Q: What surface does the binder cover? The target is a BrnT family toxin from Pseudomonadota: MDVRYELNGLSFVWDARKASINPLRHDGITFEQAATVFFDPLFRLVDASRHDEARDAVIGYDATARLLFVVHIERSDEVIRLISARRATQEERRTHEHS
The starting design is an 87-residue minibinder: MGIFRVLKSYEEYLLKRLDKDSKELFKKYVKRLEKLVKKFEDKHPDLFPRFRWKLARNVRKNKDDPDKILKNFIKIFEKLEKEILSQ

This is the structural model for those sequences.
């Protein structure tokens, strides 16, 4: 079942089951926290495509200053579908800090 | 604030890759967007973050097609302008 979430003028959607599982698999990170990453003025976008499905990841700090890697899809210019969220790896952090 | 940083990345990418007429068109719209941001950003706290995301994504998703980046930039600007002026 899809959950719709609005934050600061951006619209997000996610699967409720994936949202309930994500914090269990990824250091307590919720999709609400992941949405805040899209407002980090220094965010970076990287390719996260799998097979033939076009996906991106945003790398940036959430509202609690945790550096996250947030996989998402935006097929239209209106809604961002969150897929998963995790802490950035040490290498992703090093690359982000040198940018 | 954030929109001006995104505009810098547009300038760094597009000014090296567009022809002369397209560069002039781009610069014209940048000036118009900067005026809108300066005048209206504080009055529309939800609108400008949404458009900052759209602008940033356009460059990242289309990095091999500078003409498409310019075309989409103009469309995004025109939509923002319409939303502001309809207030």
């Amino acid at each position: 079942m899809d959950v719709r979430y609005e934050l600061n003028g951006l619209s997000f959607v996610w699967d409720a089951r994936k949202a309930s599982i994500n914090p269990l698999r990824h250091d307590g990170i919720t999709f609400e926290q992941a949405a805040t990453v899209f407002f980090d003025p220094l965010f970076r976008l990287v390719d996260a495509s799998r097979h033939d499905e076009a996906r991106d990841a945003v790398i940036g700090y959430d509202a609690t200053a945790r550096l996250l890697f947030v996989v998402h899809i935006e097929r239209s210019d209106e809604v961002i579908r969150l897929i998963s969220a995790r802490r950035a790896t040490q290498e992703e952090r090093r690359t982000h800090e040198h940018s | 604030m954030g929109i001006f940083r995104v505009l810098k990345s547009y300038e760094e990418y597009l000014l090296k890759r567009l022809d002369k007429d397209s560069k002039e068109l781009f610069k014209k719209y940048v000036k118009r967007l900067e005026k809108l941001v300066k005048k209206f950003e504080d009055k529309h706290p939800d609108l400008f973050p949404r458009f900052r995301w759209k602008l940033a994504r356009n460059v990242r998703k289309n990095k091999d097609d500078p003409d498409k980046i310019l075309k989409n930039f103009i469309k995004i600007f025109e939509k923002l302008e319409k939303e502001i002026l309809s207030q």

A: It covers a hydrophobic patch formed by the target's L10, F38, F39, L42, F43, L45 and I80, bordered by a loop at N8 and G9 and by acidic residues including D56, E74, D77 and E78. The binder's third helix makes most of the contacts. All structures and binding outcomes here are computed, and none is measured.

Q: Each round alters the parent, meaning the best binder so far. Is the K54R, R57F, R60M variant predicted to bind more tightly than the starting design?

A: No, less tightly. In the parent, K54 forms a salt bridge with the target's D77, R57 pairs with its D56 and E74, and R60 rests on its L45. Removing positive charge beside these acids may hurt, but the variant cannot be placed reliably, and no substitution can be singled out.

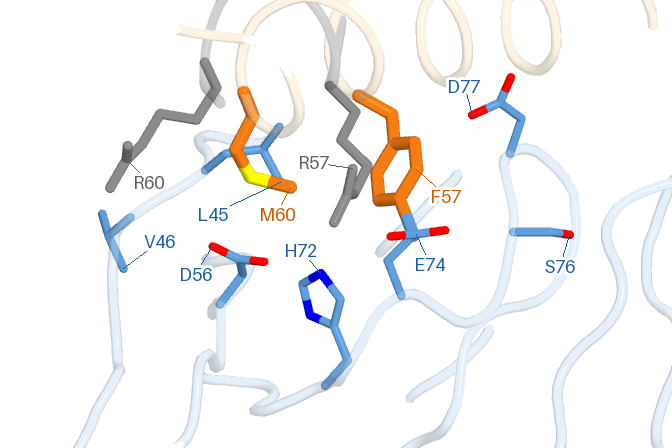
R57F and R60M near the target's L45, D56 and E74, with old side chains gray, new ones orange and target residues blue. In every panel, a dashed line is a polar contact in that particular model; the discussion ignores those that don't recur across predictions.

Q: True or false: with D46T, P49T and R52Y, predicted binding falls below the parent's.

A: False; it is about the same. The parent's D46 lies against the target's N8 and G9, P49 sits on its F39, and R52 only grazes the surface. The variant's position is uncertain, so the tie says little about these sites. The parent stays.

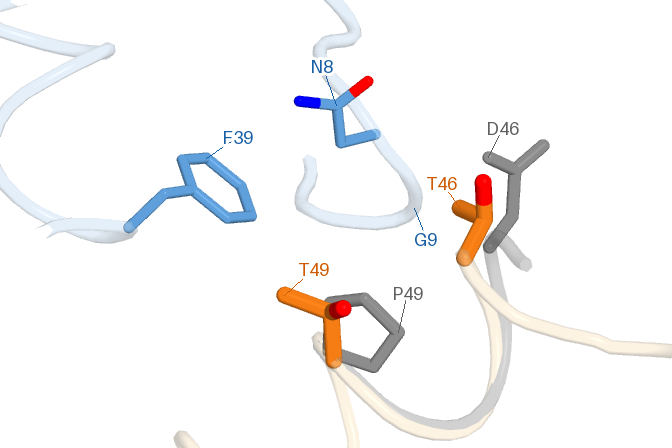
D46T and P49T, laid onto the parent's pose, near the target's N8, G9 and F39.

Q: Up, down or flat: how do R52V, R57N and K61R affect predicted binding?

A: Down. The parent's R57 and K61 both pair with the target's D56, and R57 also reaches its E74. Arginine keeps the charge at 61, while the short, neutral asparagine cannot form salt bridges at 57. That is a plausible cost, though the new contacts are unresolved and R52V may contribute.

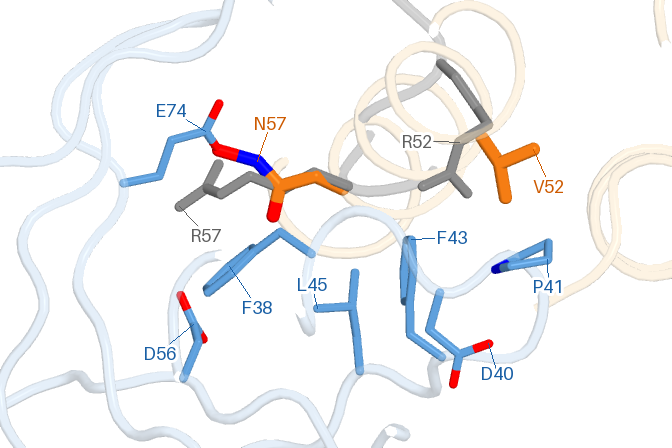
R57N and R52V near the target's F43, D56 and E74.

Q: How do D46N, R50W and R57A look for binding?

A: Poor; predicted binding deteriorates. The parent's R50 hydrogen-bonds to the backbone of the target's G9 and lies along its L10. Tryptophan brings a bulky ring to that site, and alanine removes the charge at 57. Either could matter, but no dependable arrangement emerges to show which.

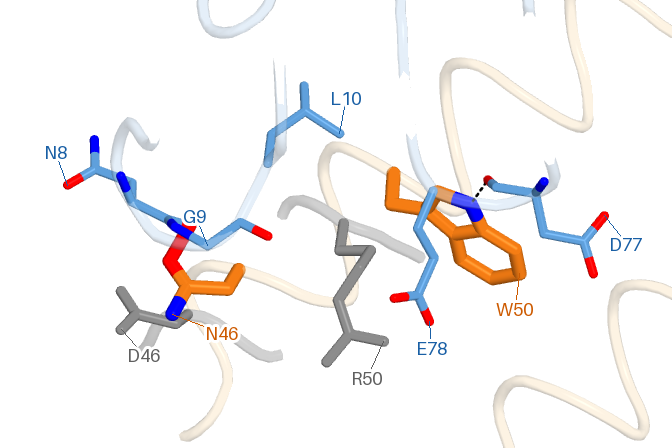
R50W and D46N near the target's N8, G9 and L10.

Q: Is P49N expected to leave the target bound more firmly?

A: Yes, far more firmly. Proline rests on the target's F39 but cannot donate a hydrogen bond. Asparagine keeps that packing and bonds to the backbone of the target's N8. The added bond probably anchors this end of the third helix, and removing proline may also ease its backbone geometry. This variant becomes the parent.

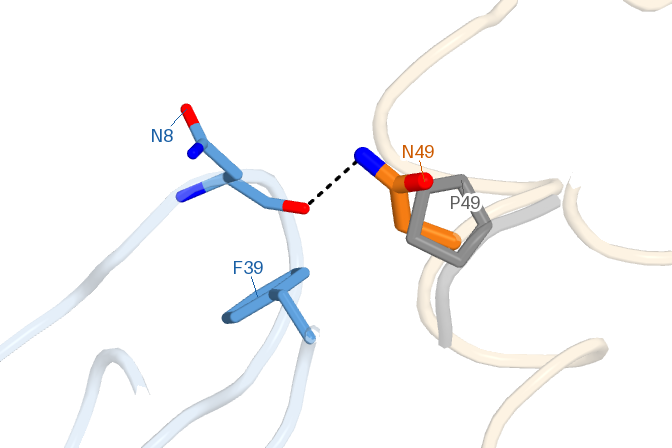
P49N beside the target's N8 and F39.

Q: Does the K54M variant bind more tightly in the prediction?

A: No, less tightly. In the current parent, K54 lies against the target's E78 and forms a salt bridge with it. Methionine is similarly long but uncharged, and makes no lasting contact. The positive tip therefore seems to be what counts, so lysine stays.

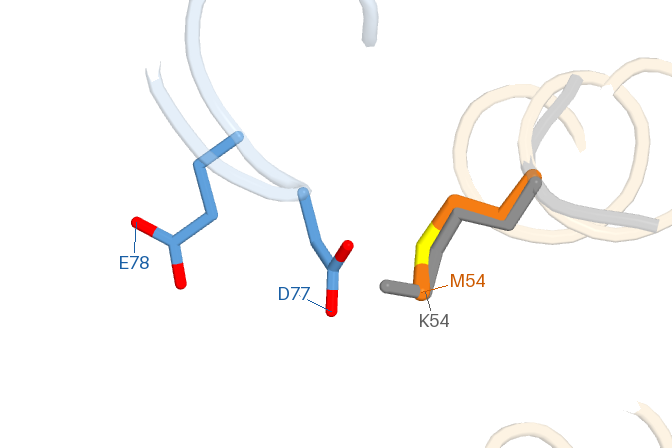
K54M near the target's D77 and E78.

Q: True or false: with K54R, R60H and K61H, the binder is predicted to bind less well.

A: False; it is predicted to bind better, and all three are carried forward. R54 keeps the salt bridge to the target's E78. Where R60 touched the target's F43 and bonded to its backbone, H60 packs on its L45 and V46 and hydrogen-bonds to its D56. H61 makes only glancing contact, giving up the lysine's packing on L45 and salt bridge to D56.

Nearby, the binder's R50 and R52 gain bonds to the backbone of the target's G9 and D40, and W53 reaches its L45. Some pairings disappear, including the binder's R57 with the target's D56. The gain belongs to the whole set.

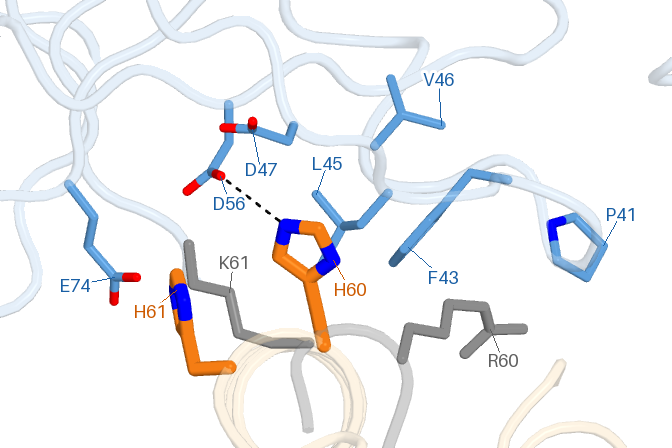
R60H and K61H near the target's F43, L45, V46 and D56.

Q: Up, down or flat: what do R50Q, R52A and A56G do to predicted binding?

A: Down, by a lot. The parent's R50 bonds to the target's backbone at G9, and R52 does so at F39 and D40. Both R52 and A56 pack on the target's F43. Shorter side chains would likely lose these contacts, and glycine can loosen a helix, but the variant's placement is too uncertain to check.

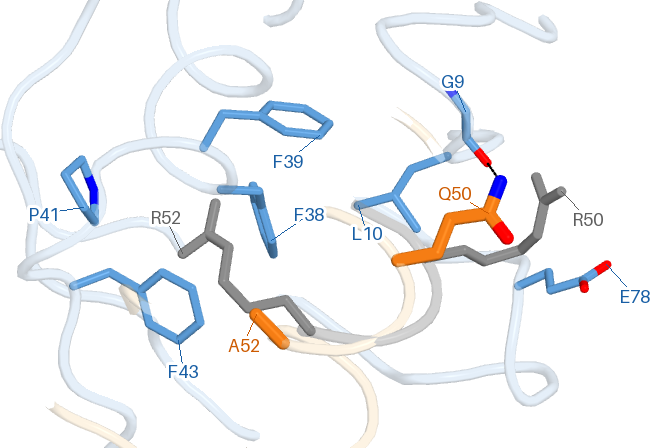
R50Q and R52A near the target's G9, L10, F39 and F43.

Q: How do N49Y, R52K and W53R look?

A: Very poor; predicted binding drops sharply. The parent's W53 nestles among the target's L10, F38, F43, L45, H72 and I80, a largely nonpolar site that should suit a broad ring better than a charge. The backbone bonds made by the binder's N49 and R52 are also at risk. With no trustworthy model of the complex, these explanations cannot be separated.

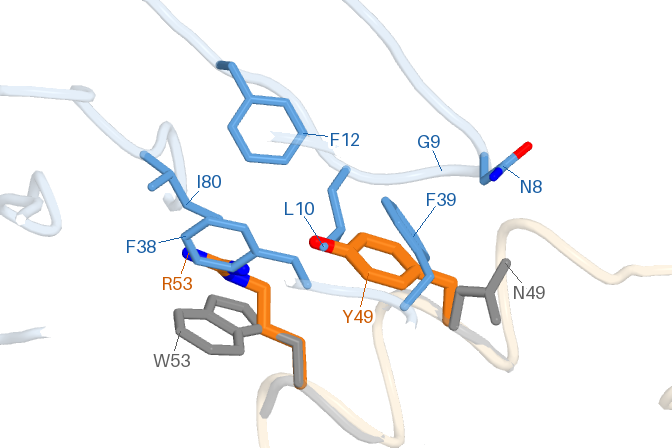
W53R and N49Y, laid onto the parent's pose, near the target's N8, L10, F38, F39 and I80.

Q: Is D46N alone expected to give a firmer hold?

A: No, about as firm. Asparagine lies against the target's N8 and G9 just as aspartate does, suggesting that the negative charge is dispensable here. The binder's W53 picks up packing on the target's E74, while R50 loses it on L10. The parent keeps D46.

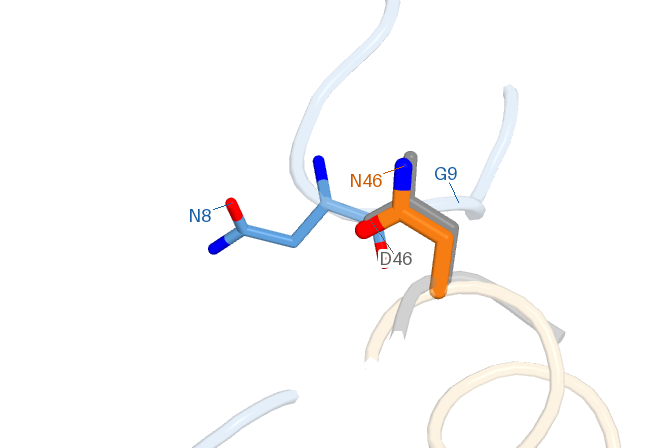
D46N beside the target's N8 and G9.

Q: Is the R57G variant predicted to bind more tightly?

A: No, far less tightly. R57 packs on the target's E74 and forms salt bridges with both E74 and E78, whereas glycine only brushes its L45. Lost charge pairing is the likely cause, perhaps compounded by a floppier helix. That fits the earlier setbacks in variants with phenylalanine, asparagine or alanine here.

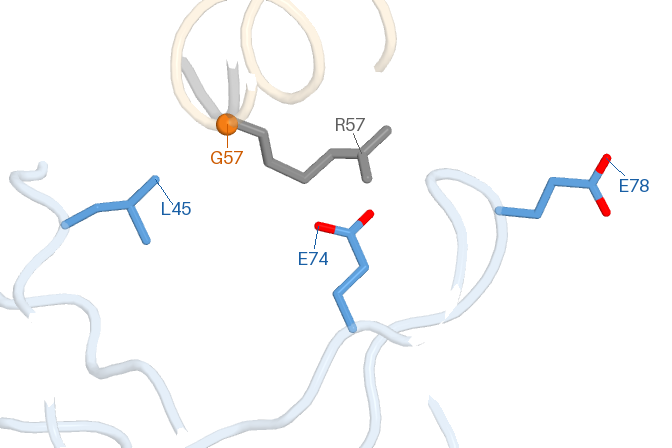
R57G near the target's L45, E74 and E78.

Q: True or false: R5M, N49I and R50H weaken predicted binding.

A: True, and greatly. M5, in the binder's first helix, still touches the target's L42, and H50 keeps the arginine's bond to the G9 backbone and its packing on L10. I49 packs on the target's N8, L10 and F39 but cannot make asparagine's hydrogen bond. That loss is one suspect, and the reduced positive charge is another.

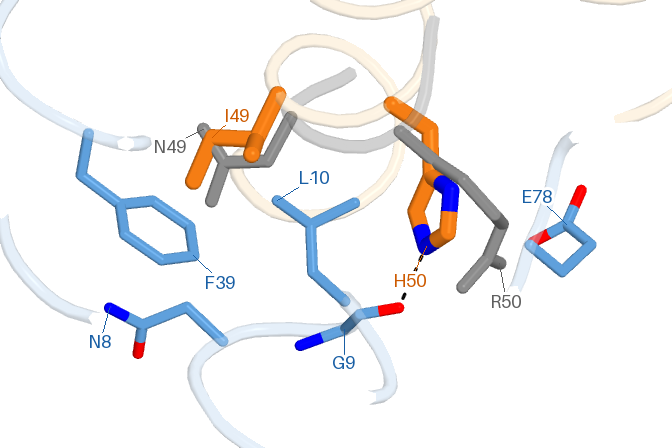
R50H and N49I near the target's N8, G9, L10 and F39.

Q: Up, down or flat: how does H60Y affect predicted binding?

A: Flat. Tyrosine preserves histidine's packing on the target's L45 and V46 and its hydrogen bond to D56. It also packs on D56 and bonds to the backbone of the target's V46 and D47. The contacts do not explain why these additions bring no gain. H60 stays.

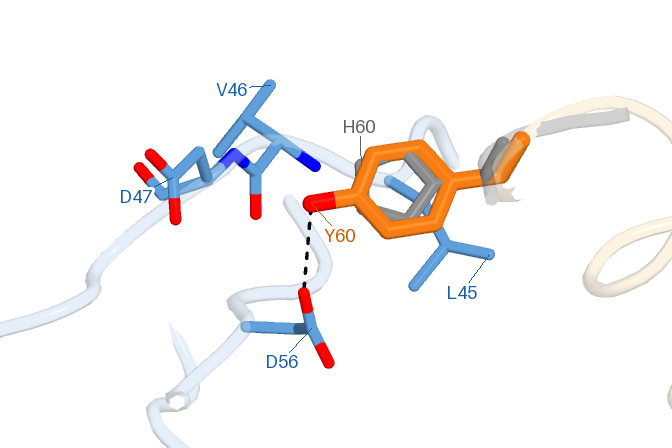
H60Y near the target's L45, V46, D47 and D56.

Q: How do G2A, R5Y and F40Y look for binding?

A: Promising: predicted binding improves, and this becomes the parent. In the first helix, A2 packs on the target's P41, which glycine hardly reached. Y5 covers the target's P41 and L42, where arginine touched only L42. Y40, in the second helix, stays off the target, like the phenylalanine before it. Better coverage of this nonpolar loop may help, as may alanine's preference for helices, but no substitution is isolated.

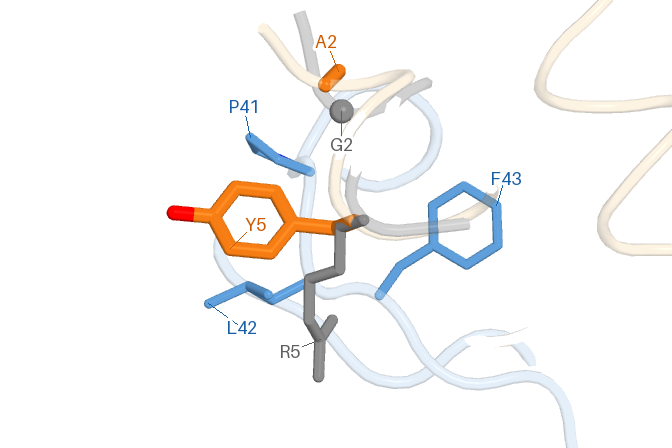
R5Y and G2A near the target's P41, L42 and F43.

Q: Is Y5M expected to leave the target bound more firmly?

A: No, about as firmly. Methionine keeps the packing on the target's L42 and gives up that on P41. The ring's extra reach thus appears unnecessary, at least with the binder's A2 present. The parent keeps Y5.

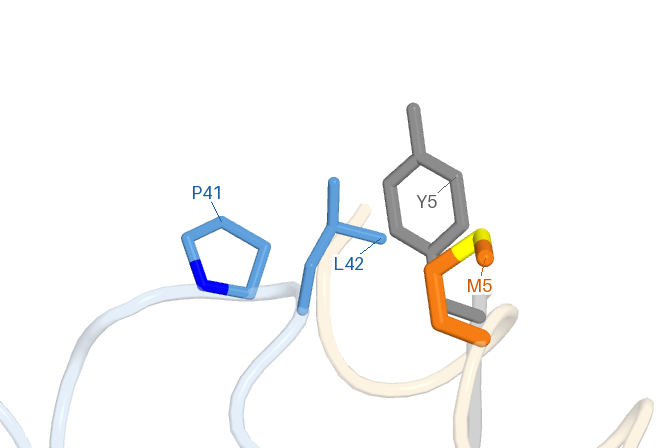
Y5M beside the target's P41 and L42.

Q: Does the F4Y, R50K, H60E variant bind more tightly in the prediction?

A: No, far less tightly. Neither residue at binder position 4 makes steady contact. K50 still lies on the target's L10 but loses the bond to its G9 backbone. E60 retains the target's L45, loses V46 and the bond to D56, and probably places a negative charge near that acid.

The binder's R54 also switches from the target's E78 to E74, while R57 and H61 gain hydrogen bonds. These evidently do not compensate, though the blame cannot be divided among the substitutions.

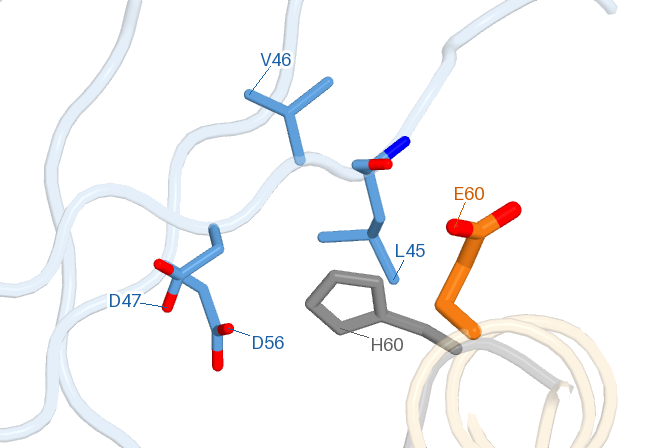
H60E near the target's L45, V46, D47 and D56.

Q: True or false: with N49T, predicted binding falls below the parent's.

A: True, it falls. Threonine packs on the target's L10 and F39 but misses the N8 backbone, and the binder's R52 loses its bond to the F39 backbone. New packing by H61 on the target's E74 does not offset this. Proline, isoleucine and threonine all touch F39 without bonding to N8, which suggests that asparagine's advantage lies in that bond.

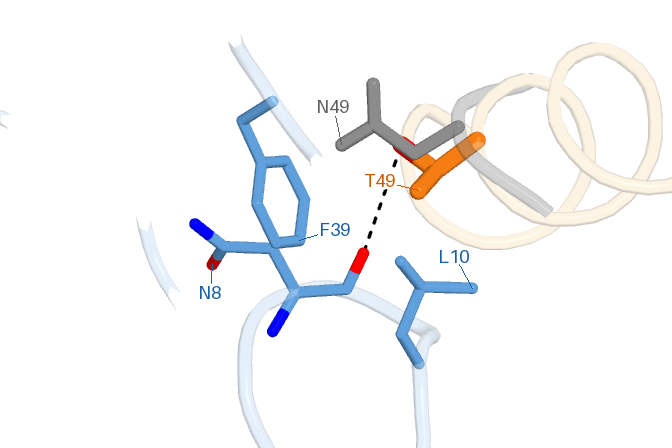
N49T near the target's N8, L10 and F39.

Q: Which design is best overall?

A: The one carrying G2A, R5Y, F40Y, P49N, K54R, R60H and K61H, with a confidently modelled interface and far better predicted binding than the start: MAIFYVLKSYEEYLLKRLDKDSKELFKKYVKRLEKLVKKYEDKHPDLFNRFRWRLARNVHHNKDDPDKILKNFIKIFEKLEKEILSQ

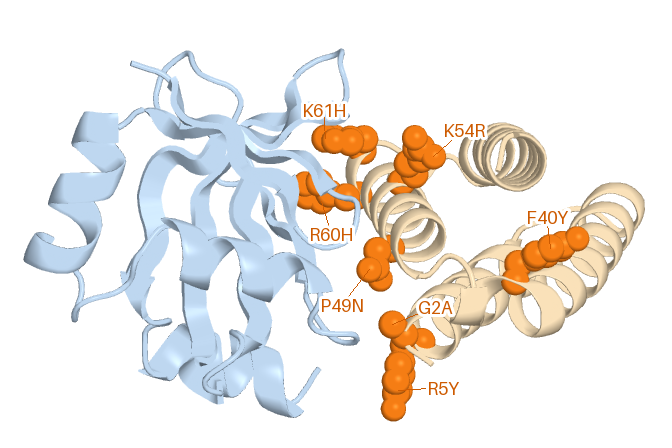
The final complex, with the target pale blue, the binder pale orange and side chains that differ from the start as orange spheres.

Q: What does this target want from a binder?

A: The predictions favor a helix with a hydrophobic center and polar anchors around it. Single substitutions give the clearest support to asparagine at binder position 49, bonding to the target's N8 backbone, and to positive side chains at 54 and 57, facing its E78 and E74.

The modelled interface also has W53 in the hydrophobic patch, A56 against the target's F43, and arginines at 50 and 52 gripping the target's backbone, although those positions are changed only in combination. Histidine or tyrosine suits 60, and aspartate or asparagine suits 46. On the first helix, alanine at 2 with tyrosine or methionine at 5 covers the target's P41 and L42.

The predictions argue against neutralizing 54 or 57 and against trading the hydrogen bond at 49 for packing. More tentatively, they disfavor a charge at 53, an acid at 60, and shorter side chains at 50 and 52.